The target was the bacterial tRNA threonylcarbamoyladenosine biosynthesis protein TsaE.

Target sequence: MKRVRLKSRSPEETRVLGEALGSFLDRGDVVTVSGELGAGKTCLAQGVALGLGVRDRVTSPTFTIIQEYDGRVPFYHIDLYRLRDAGDLEGLGFEDYIHGDGVVLIEWPGLVEGILPAARLEVEISLPDGENDREILLTPVGPRFEVLLVEFERRAKEIGSLVIACD

Starting minibinder: PETFEDLMNELYRVLGDDIRVLRVRYYSSGPIDVYFILMGKHYKITFIVDGRKLNIILSSKDSRKKFKRIKDVIKTLQKIVEEN

A model of the two together, with the target as the first chain:
């Protein structure tokens, strides 16, 4: 298993890592981001938007379900925190996004784990005990993301982030 | 001048759980569309800043109304809630 573990010491570092990740993403890619409230999921998502060429806009906290942006490809930022049941997913056309023409980033993916594409990148952000730092664990699912993550890890080392490869 | 963030903050401050924002679309040409449900009905706000001028369009299946200030569109939405 070729997961990548990163340390981020600030929201700015998380955004820079997100920007690097976004520069490798392309049409049809799906990324999930999990972690506790306040862990930095939205900061990572904003970085990904920057890496896709989206101009930075209003931070959309958890009260908006879907944000659509024009980047070098369409970018769909989906936050399921406020979603109450599966009926809401059907009304939103969720499956059209994850099988569509853009990059999809999903915060709080728990409700939809059973219908995610087989090829995806899973990101988990956690807080180590006794520190304000974040650990960002990236797990590739499928060959596309296994290759992408090798390239991303090289870029993360170049920008001076602490990279801890794990199995 | 008033910003899109000001609009979203006022929507939630005034309407709270009565408003359910489904999606926001950011056009590269500048406008922002907000799609939401209020009192069981679907609405769209189009937020447009052209230089110094702000235009806000509130629309639904049956109606379309223009505003120049966030406060006025919020009052209109608040009246919808109060009348239901």
């Amino acid at each position: 298993m070729k997961r990548v573990r990163l340390k981020s010491r600030s929201p700015e570092e998380t955004r820079v890592l997100g920007e690097a990740l976004g520069s490798f993403l392309d049409r049809g890619d799906v990324v999930t981001v999990s972690g506790e409230l306040g862990a930095g999921k939205t900061c990572l998502a904003q970085g990904v938007a920057l890496g896709l060429g989206v101009r930075d806009r209003v931070t959309s906290p958890t009260f908006t379900i879907i944000q659509e942006y024009d980047g070098r490809v369409p970018f769909y930022h989906i936050d399921l925190y406020r979603l109450r049941d599966a009926g809401d997913l059907e009304g939103l056309g969720f499956e059209d996004y994850i099988h569509g023409d853009g990059v999809v980033l999903i915060e709080w993916p728990g409700l939809v784990e059973g219908i995610l594409p087989a090829a995806r990148l899973e990101v988990e952000i956690s807080l180590p005990d006794g520190e304000n730092d974040r650990e960002i664990l990236l797990t590739p699912v499928g060959p596309r993301f296994e290759v992408l993550l090798v390239e991303f890890e090289r870029r993360a080392k170049e920008i001076g982030s602490l990279v801890i490869a794990c199995d | 001048p008033e910003t899109f963030e000001d609009l979203m903050n006022e929507l939630y401050r005034v309407l709270g759980d009565d408003i359910r924002v489904l999606r926001v679309r950011y056009y590269s040409s500048g406008p922002i569309d907000v799609y939401f449900i209020l009192m069981g009905k679907h609405y769209k706000i189009t937020f447009i800043v052209d230089g110094r001028k702000l235009n806000i369009i509130l629309s639904s299946k049956d109606s379309r109304k223009k505003f120049k200030r966030i406060k006025d569109v919020i009052k209109t939405l608040q009246k919808i809630v109060e009348e239901n």

All structures and binding effects described here were predicted by computation, not measured in a laboratory.

## Design 1: position 24

The first substitution was valine 24 to proline. In the binder's first strand, Val24 touched target Thr64 and made backbone hydrogen bonds with target Ile66 and Glu68. Against the starting baseline, predicted binding was judged far worse. No reliable bound arrangement emerged. Proline lacks an amide hydrogen and fits strands poorly, so it probably disrupted the pairing between the proteins.

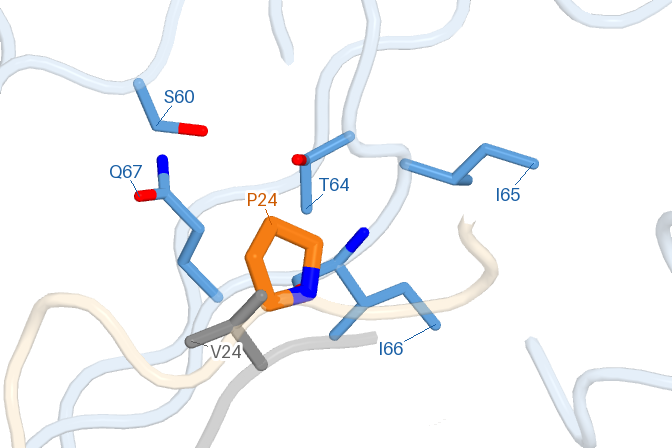
Valine 24 (gray) to proline (orange), overlaid on the baseline pose beside target Thr64, Ile66 and Glu68 (blue). Only one of the repeated predictions is pictured each time, with dashes for its possible hydrogen bonds; the discussion ignores those that don't recur across predictions.

## Design 2: position 12

Tyrosine 12 to phenylalanine altered a first-helix residue resting against target Phe63. Engagement was expected to be preserved, and the baseline stood. The new ring kept that contact, suggesting that the hydroxyl contributed little.

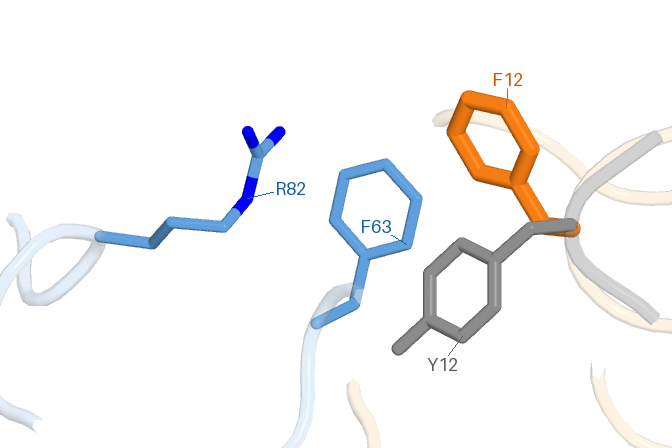
Tyrosine 12 to phenylalanine, with target Phe63 and Arg82.

## Design 3: position 12

Tyrosine 12 to arginine replaced the same partner of target Phe63. This strengthened the predicted association and became the baseline. Arg12 still touched Phe63, and binder Val21 now reached it too. A flexible side chain may have accommodated the target's ring better than another ring did.

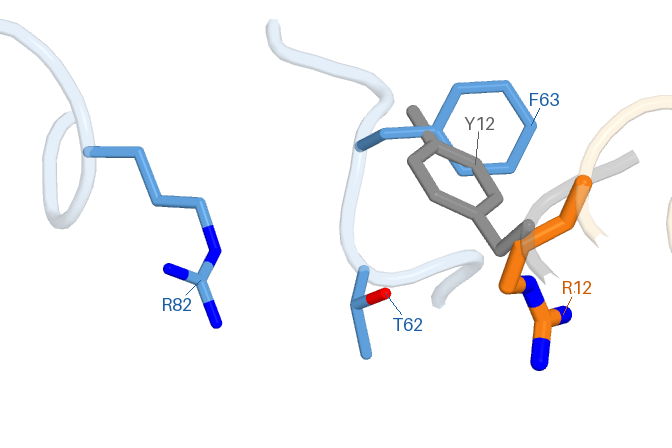
Tyrosine 12 to arginine, with target Thr62, Phe63 and Arg82.

## Design 4: positions 12 and 22

Arginine 12 to glutamate accompanied leucine 22 to valine. Arg12 lay against target Phe63, while Leu22, in the first strand, touched target Leu92 and paired with the backbone of target Ile66. Computed binding was judged equivalent, and neither substitution was kept. Those contacts survived, and Glu12 added a hydrogen bond to target Thr62. Position 12 apparently did not require positive charge, although the two substitutions could have offset each other.

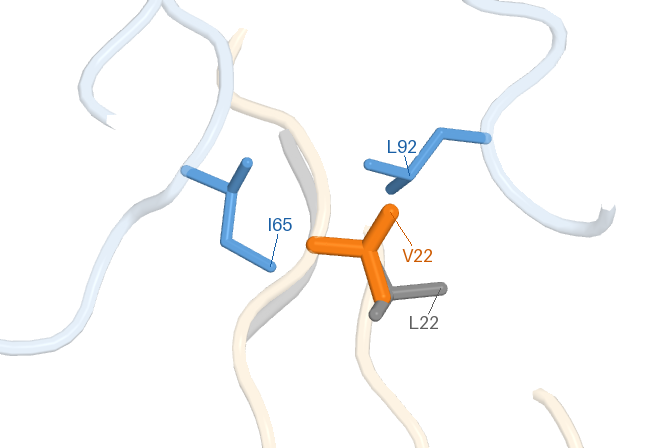
Leucine 22 to valine, with target Ile65 and Leu92.

## Design 5: positions 12 and 32

Arginine 12 to tyrosine was combined with isoleucine 32 to glutamine. Arg12 touched target Phe63; Ile32, in the second strand, had no lasting target contact. Engagement was predicted to be severely impaired, so both were discarded. Tyr12 retained Phe63, but binder Arg25 and Ser28 each lost a contact with target Asp70. The reversion undid an earlier gain, and Gln32 may also have unsettled the binder's sheet.

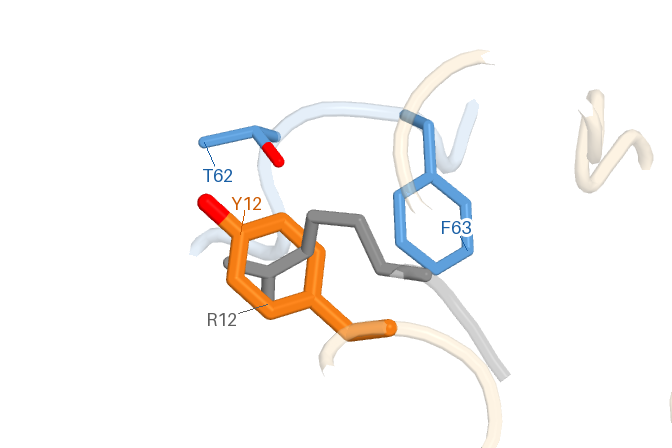
Arginine 12 to tyrosine, with target Thr62 and Phe63.

## Design 6: positions 26 and 30

Tyrosine 26 to arginine came with glycine 30 to glutamine. First-strand Tyr26 touched target Gln67 and Tyr69, hydrogen-bonded to Gln67 and paired with the backbone of target Glu68. Second-strand Gly30 made no persistent contact. Together they greatly weakened the modelled association and were dropped. Arg26 kept most contacts and reached target Asp56, but binder Arg25 and Ser28 again loosened their hold on target Asp70. Losing either the ring or glycine's backbone freedom could have been responsible.

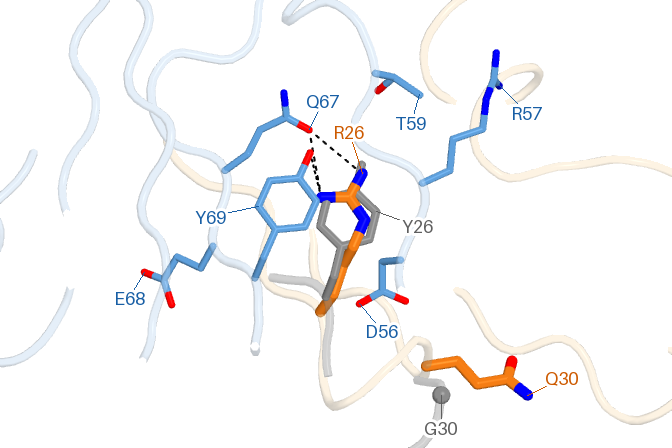
Tyrosine 26 to arginine and glycine 30 to glutamine, with target Asp56, Gln67 and Tyr69.

## Design 7: position 23

Arginine 23 to isoleucine changed a first-strand residue whose only steady partner in the baseline was target Ile66. Predicted binding was judged better, making this the new baseline. Ile23 touched target Ile66, Glu68 and Leu92, and binder Leu22 gained a backbone hydrogen bond with target Ile65. Isoleucine is hydrophobic and branches at its beta carbon, which favors strands, so it probably both suited this patch and steadied the pairing.

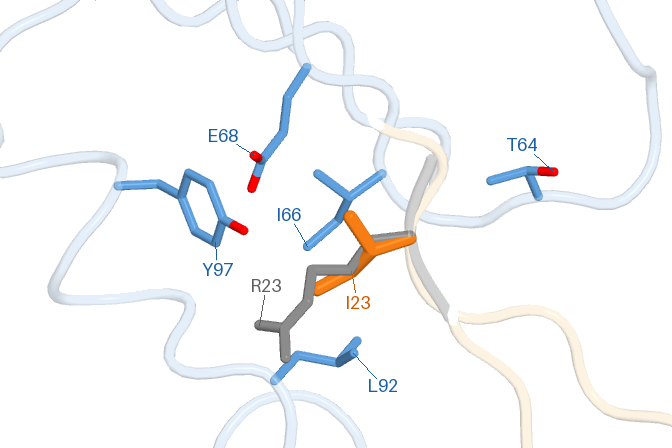
Arginine 23 to isoleucine, with target Ile66, Glu68 and Leu92.

## Design 8: positions 4 and 28

Phenylalanine 4 to valine was paired with serine 28 to threonine. Helical Phe4 had no consistent target contact in this baseline, while loop residue Ser28 touched and hydrogen-bonded to target Asp70. Engagement was expected to suffer, and neither was adopted. Thr28 preserved those interactions, although binder Tyr26 lost its hydrogen bond to target Gln67. The contacts did not clearly explain the decline or single out either substitution.

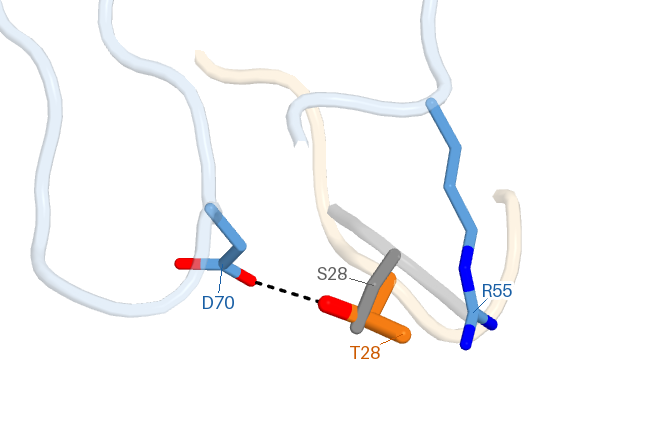
Serine 28 to threonine, with target Arg55 and Asp70.

## Design 9: position 23

Isoleucine 23 to valine shortened the side chain lying against target Ile66, Glu68 and Leu92. The predicted association was essentially unaltered, and isoleucine stayed. Val23 no longer reached Leu92, suggesting that beta branching mattered more than that contact.

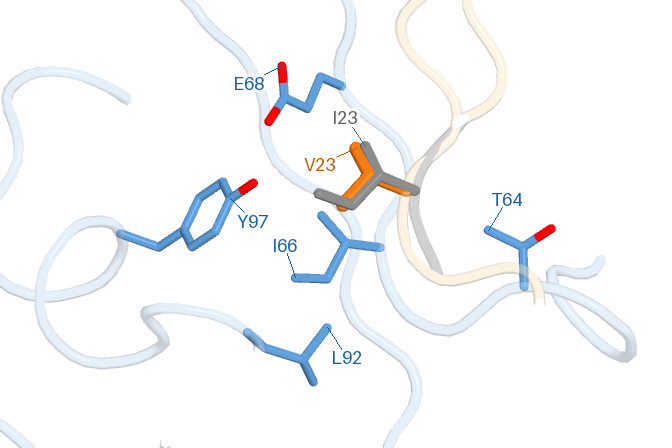
Isoleucine 23 to valine, with target Ile66, Glu68 and Leu92.

## Design 10: position 23

Isoleucine 23 to methionine placed an unbranched chain at the same site, beside target Ile66, Glu68 and Leu92. Computed binding was judged far worse, leaving the baseline in place. Met23 missed Leu92, as valine had, but binder Leu22 also lost its backbone bond to target Ile65. Hydrophobicity alone seemed insufficient without a shape that supported the strand.

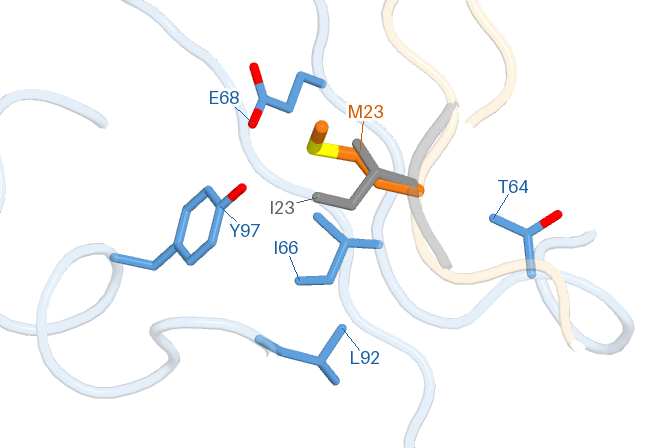
Isoleucine 23 to methionine, with target Ile66, Glu68 and Leu92.

## Design 11: positions 23 and 66

Isoleucine 23 to arginine was joined by lysine 66 to isoleucine in the binder's fifth strand. Ile23 touched target Ile66, Glu68 and Leu92; binder Lys66 had no stable target partner. Engagement was predicted to be impaired, and both were set aside. Arg23 formed a salt bridge with target Glu68, but the Leu92 contact and the backbone bond to target Ile65 disappeared. This fitted the preference for branching at position 23, although the second substitution's effect was not isolated.

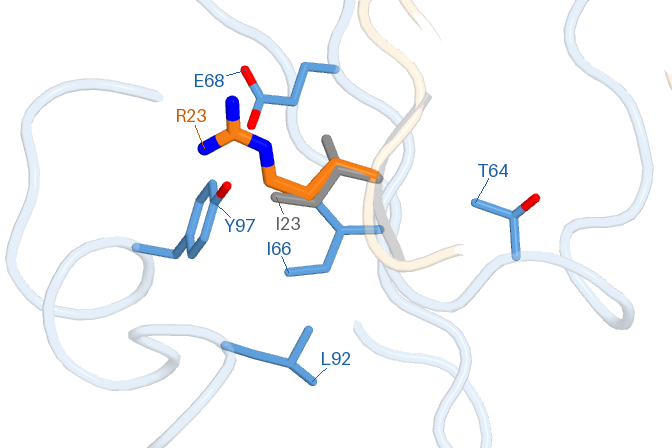
Isoleucine 23 to arginine, with target Ile66, Glu68 and Leu92.

## Design 12: position 26

Tyrosine 26 to phenylalanine removed the hydroxyl from a residue that hydrogen-bonded to target Gln67 and rested against it and target Tyr69. The modelled association barely changed, so tyrosine remained. Phe26 kept the packing and backbone pairing and also touched target Asp56. The lost hydrogen bond appeared dispensable.

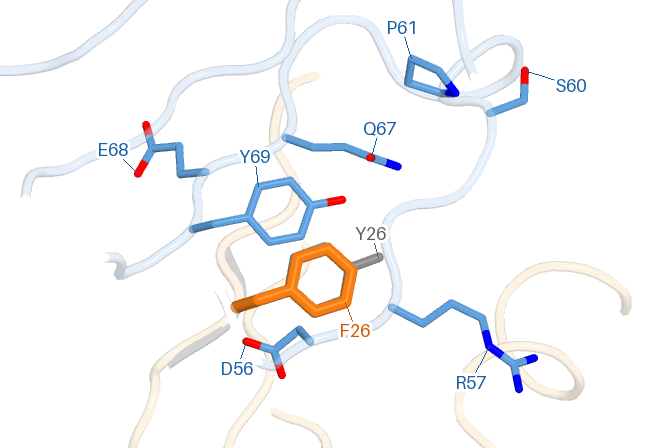
Tyrosine 26 to phenylalanine, with target Asp56, Gln67 and Tyr69.

## Design 13: position 22

Leucine 22 to valine was now tested alone. Leu22 touched target Leu92 and made backbone bonds with target Ile65 and Ile66. Predicted binding was judged equivalent, and leucine was retained. Val22 kept both bonds but traded Leu92 for target Phe63 and Thr64, which binder Val21 stopped touching. The backbone probably mattered more here than the exact packing.

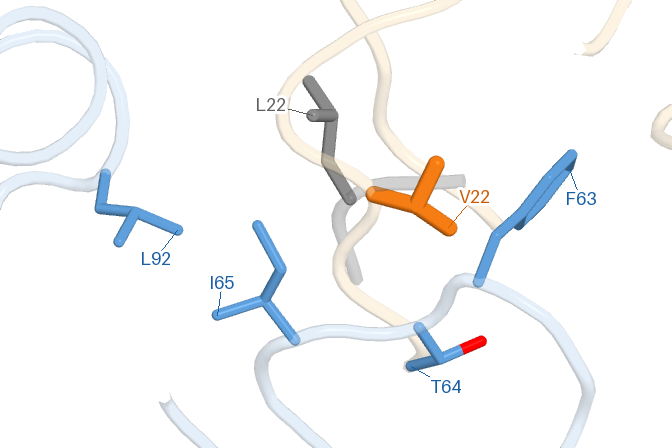
Leucine 22 to valine, with target Phe63, Thr64, Ile65 and Leu92.

## Design 14: positions 12 and 20

Arginine 12 to lysine accompanied arginine 20 to tyrosine. Arg12 touched target Phe63, and first-strand Arg20 formed a salt bridge with target Asp88. Engagement was expected to be enhanced, and both entered the baseline. Lys12 kept Phe63. Tyr20 lay against target Ile65, Arg84 and Asp88, hydrogen-bonding to Asp88 and the Arg84 backbone. Binder Asp17 and Ile19 also gained backbone hydrogen bonds to Arg84. A ring with a polar tip plausibly suited this mixed surface, but neither substitution was tested alone.

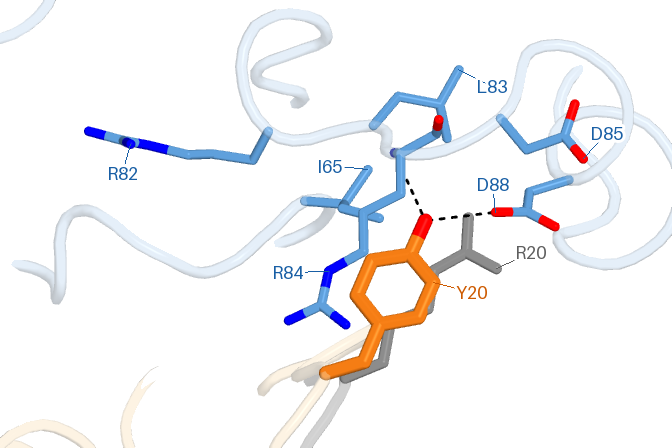
Arginine 20 to tyrosine, with target Ile65, Arg84 and Asp88.

## Design 15: position 8

Methionine 8 to phenylalanine changed another first-helix neighbor of target Phe63. It weakened the predicted association and was not kept. Phe8 still touched Phe63, but binder Ile19 gained contact with that ring and lost its hydrogen bond to target Arg84. The rigid side chain may have displaced the nearby binder loop.

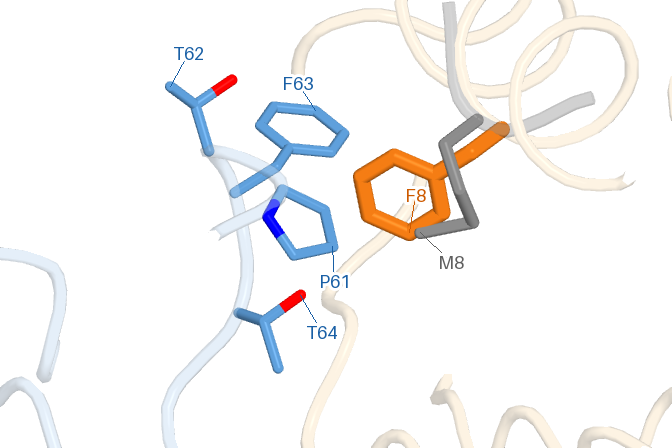
Methionine 8 to phenylalanine, with target Thr62, Phe63 and Thr64.

## Design 16: position 25

Arginine 25 to tyrosine replaced a first-strand residue that formed salt bridges with target Glu68 and Asp70. Computed binding was judged far worse, and arginine stayed. Tyr25 touched Glu68 and hydrogen-bonded to Asp70, but a neutral side chain probably could not replace a positive charge beside two carboxylates.

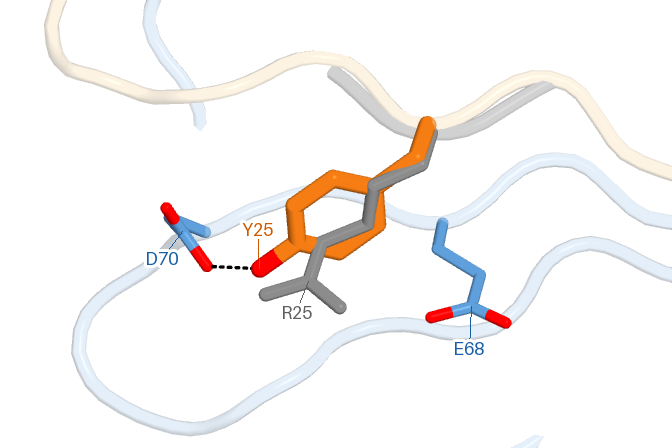
Arginine 25 to tyrosine, with target Glu68 and Asp70.

## The resulting binder

Design 14 was the best overall, carrying Lys12, Tyr20 and Ile23. It was predicted to bind far better than the starting design, with a confidently modelled interface.

Final sequence: PETFEDLMNELKRVLGDDIYVLIVRYYSSGPIDVYFILMGKHYKITFIVDGRKLNIILSSKDSRKKFKRIKDVIKTLQKIVEEN

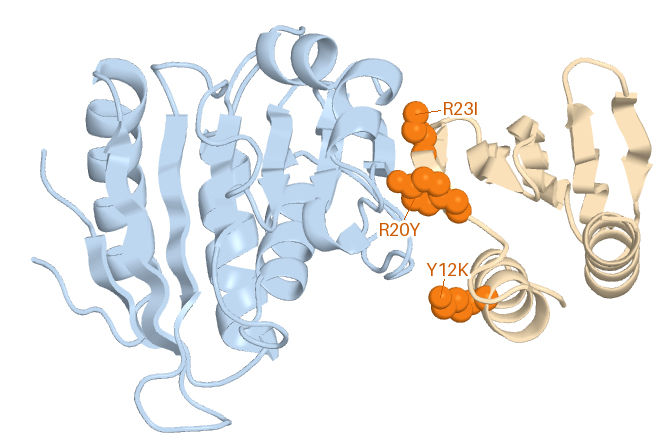
The final complex, with the target pale blue, the binder pale orange and the changed side chains as orange spheres.

The predictions favored a binder strand whose positions 22, 24 and 26 paired with the backbone of target Ile65, Ile66 and Glu68. Along it, they favored beta-branched isoleucine or valine at 23, against target Ile66, and arginine at 25, beside target Glu68 and Asp70. Position 22 accepted leucine or valine, and 26 accepted tyrosine or phenylalanine. Tyrosine at 20, near target Arg84 and Asp88, was favored together with lysine at 12. Around target Phe63, flexible side chains at binder positions 8 and 12 fared better than aromatic rings. The clearest things to avoid were proline at 24, methionine at 23 and trading the charge at 25 for tyrosine.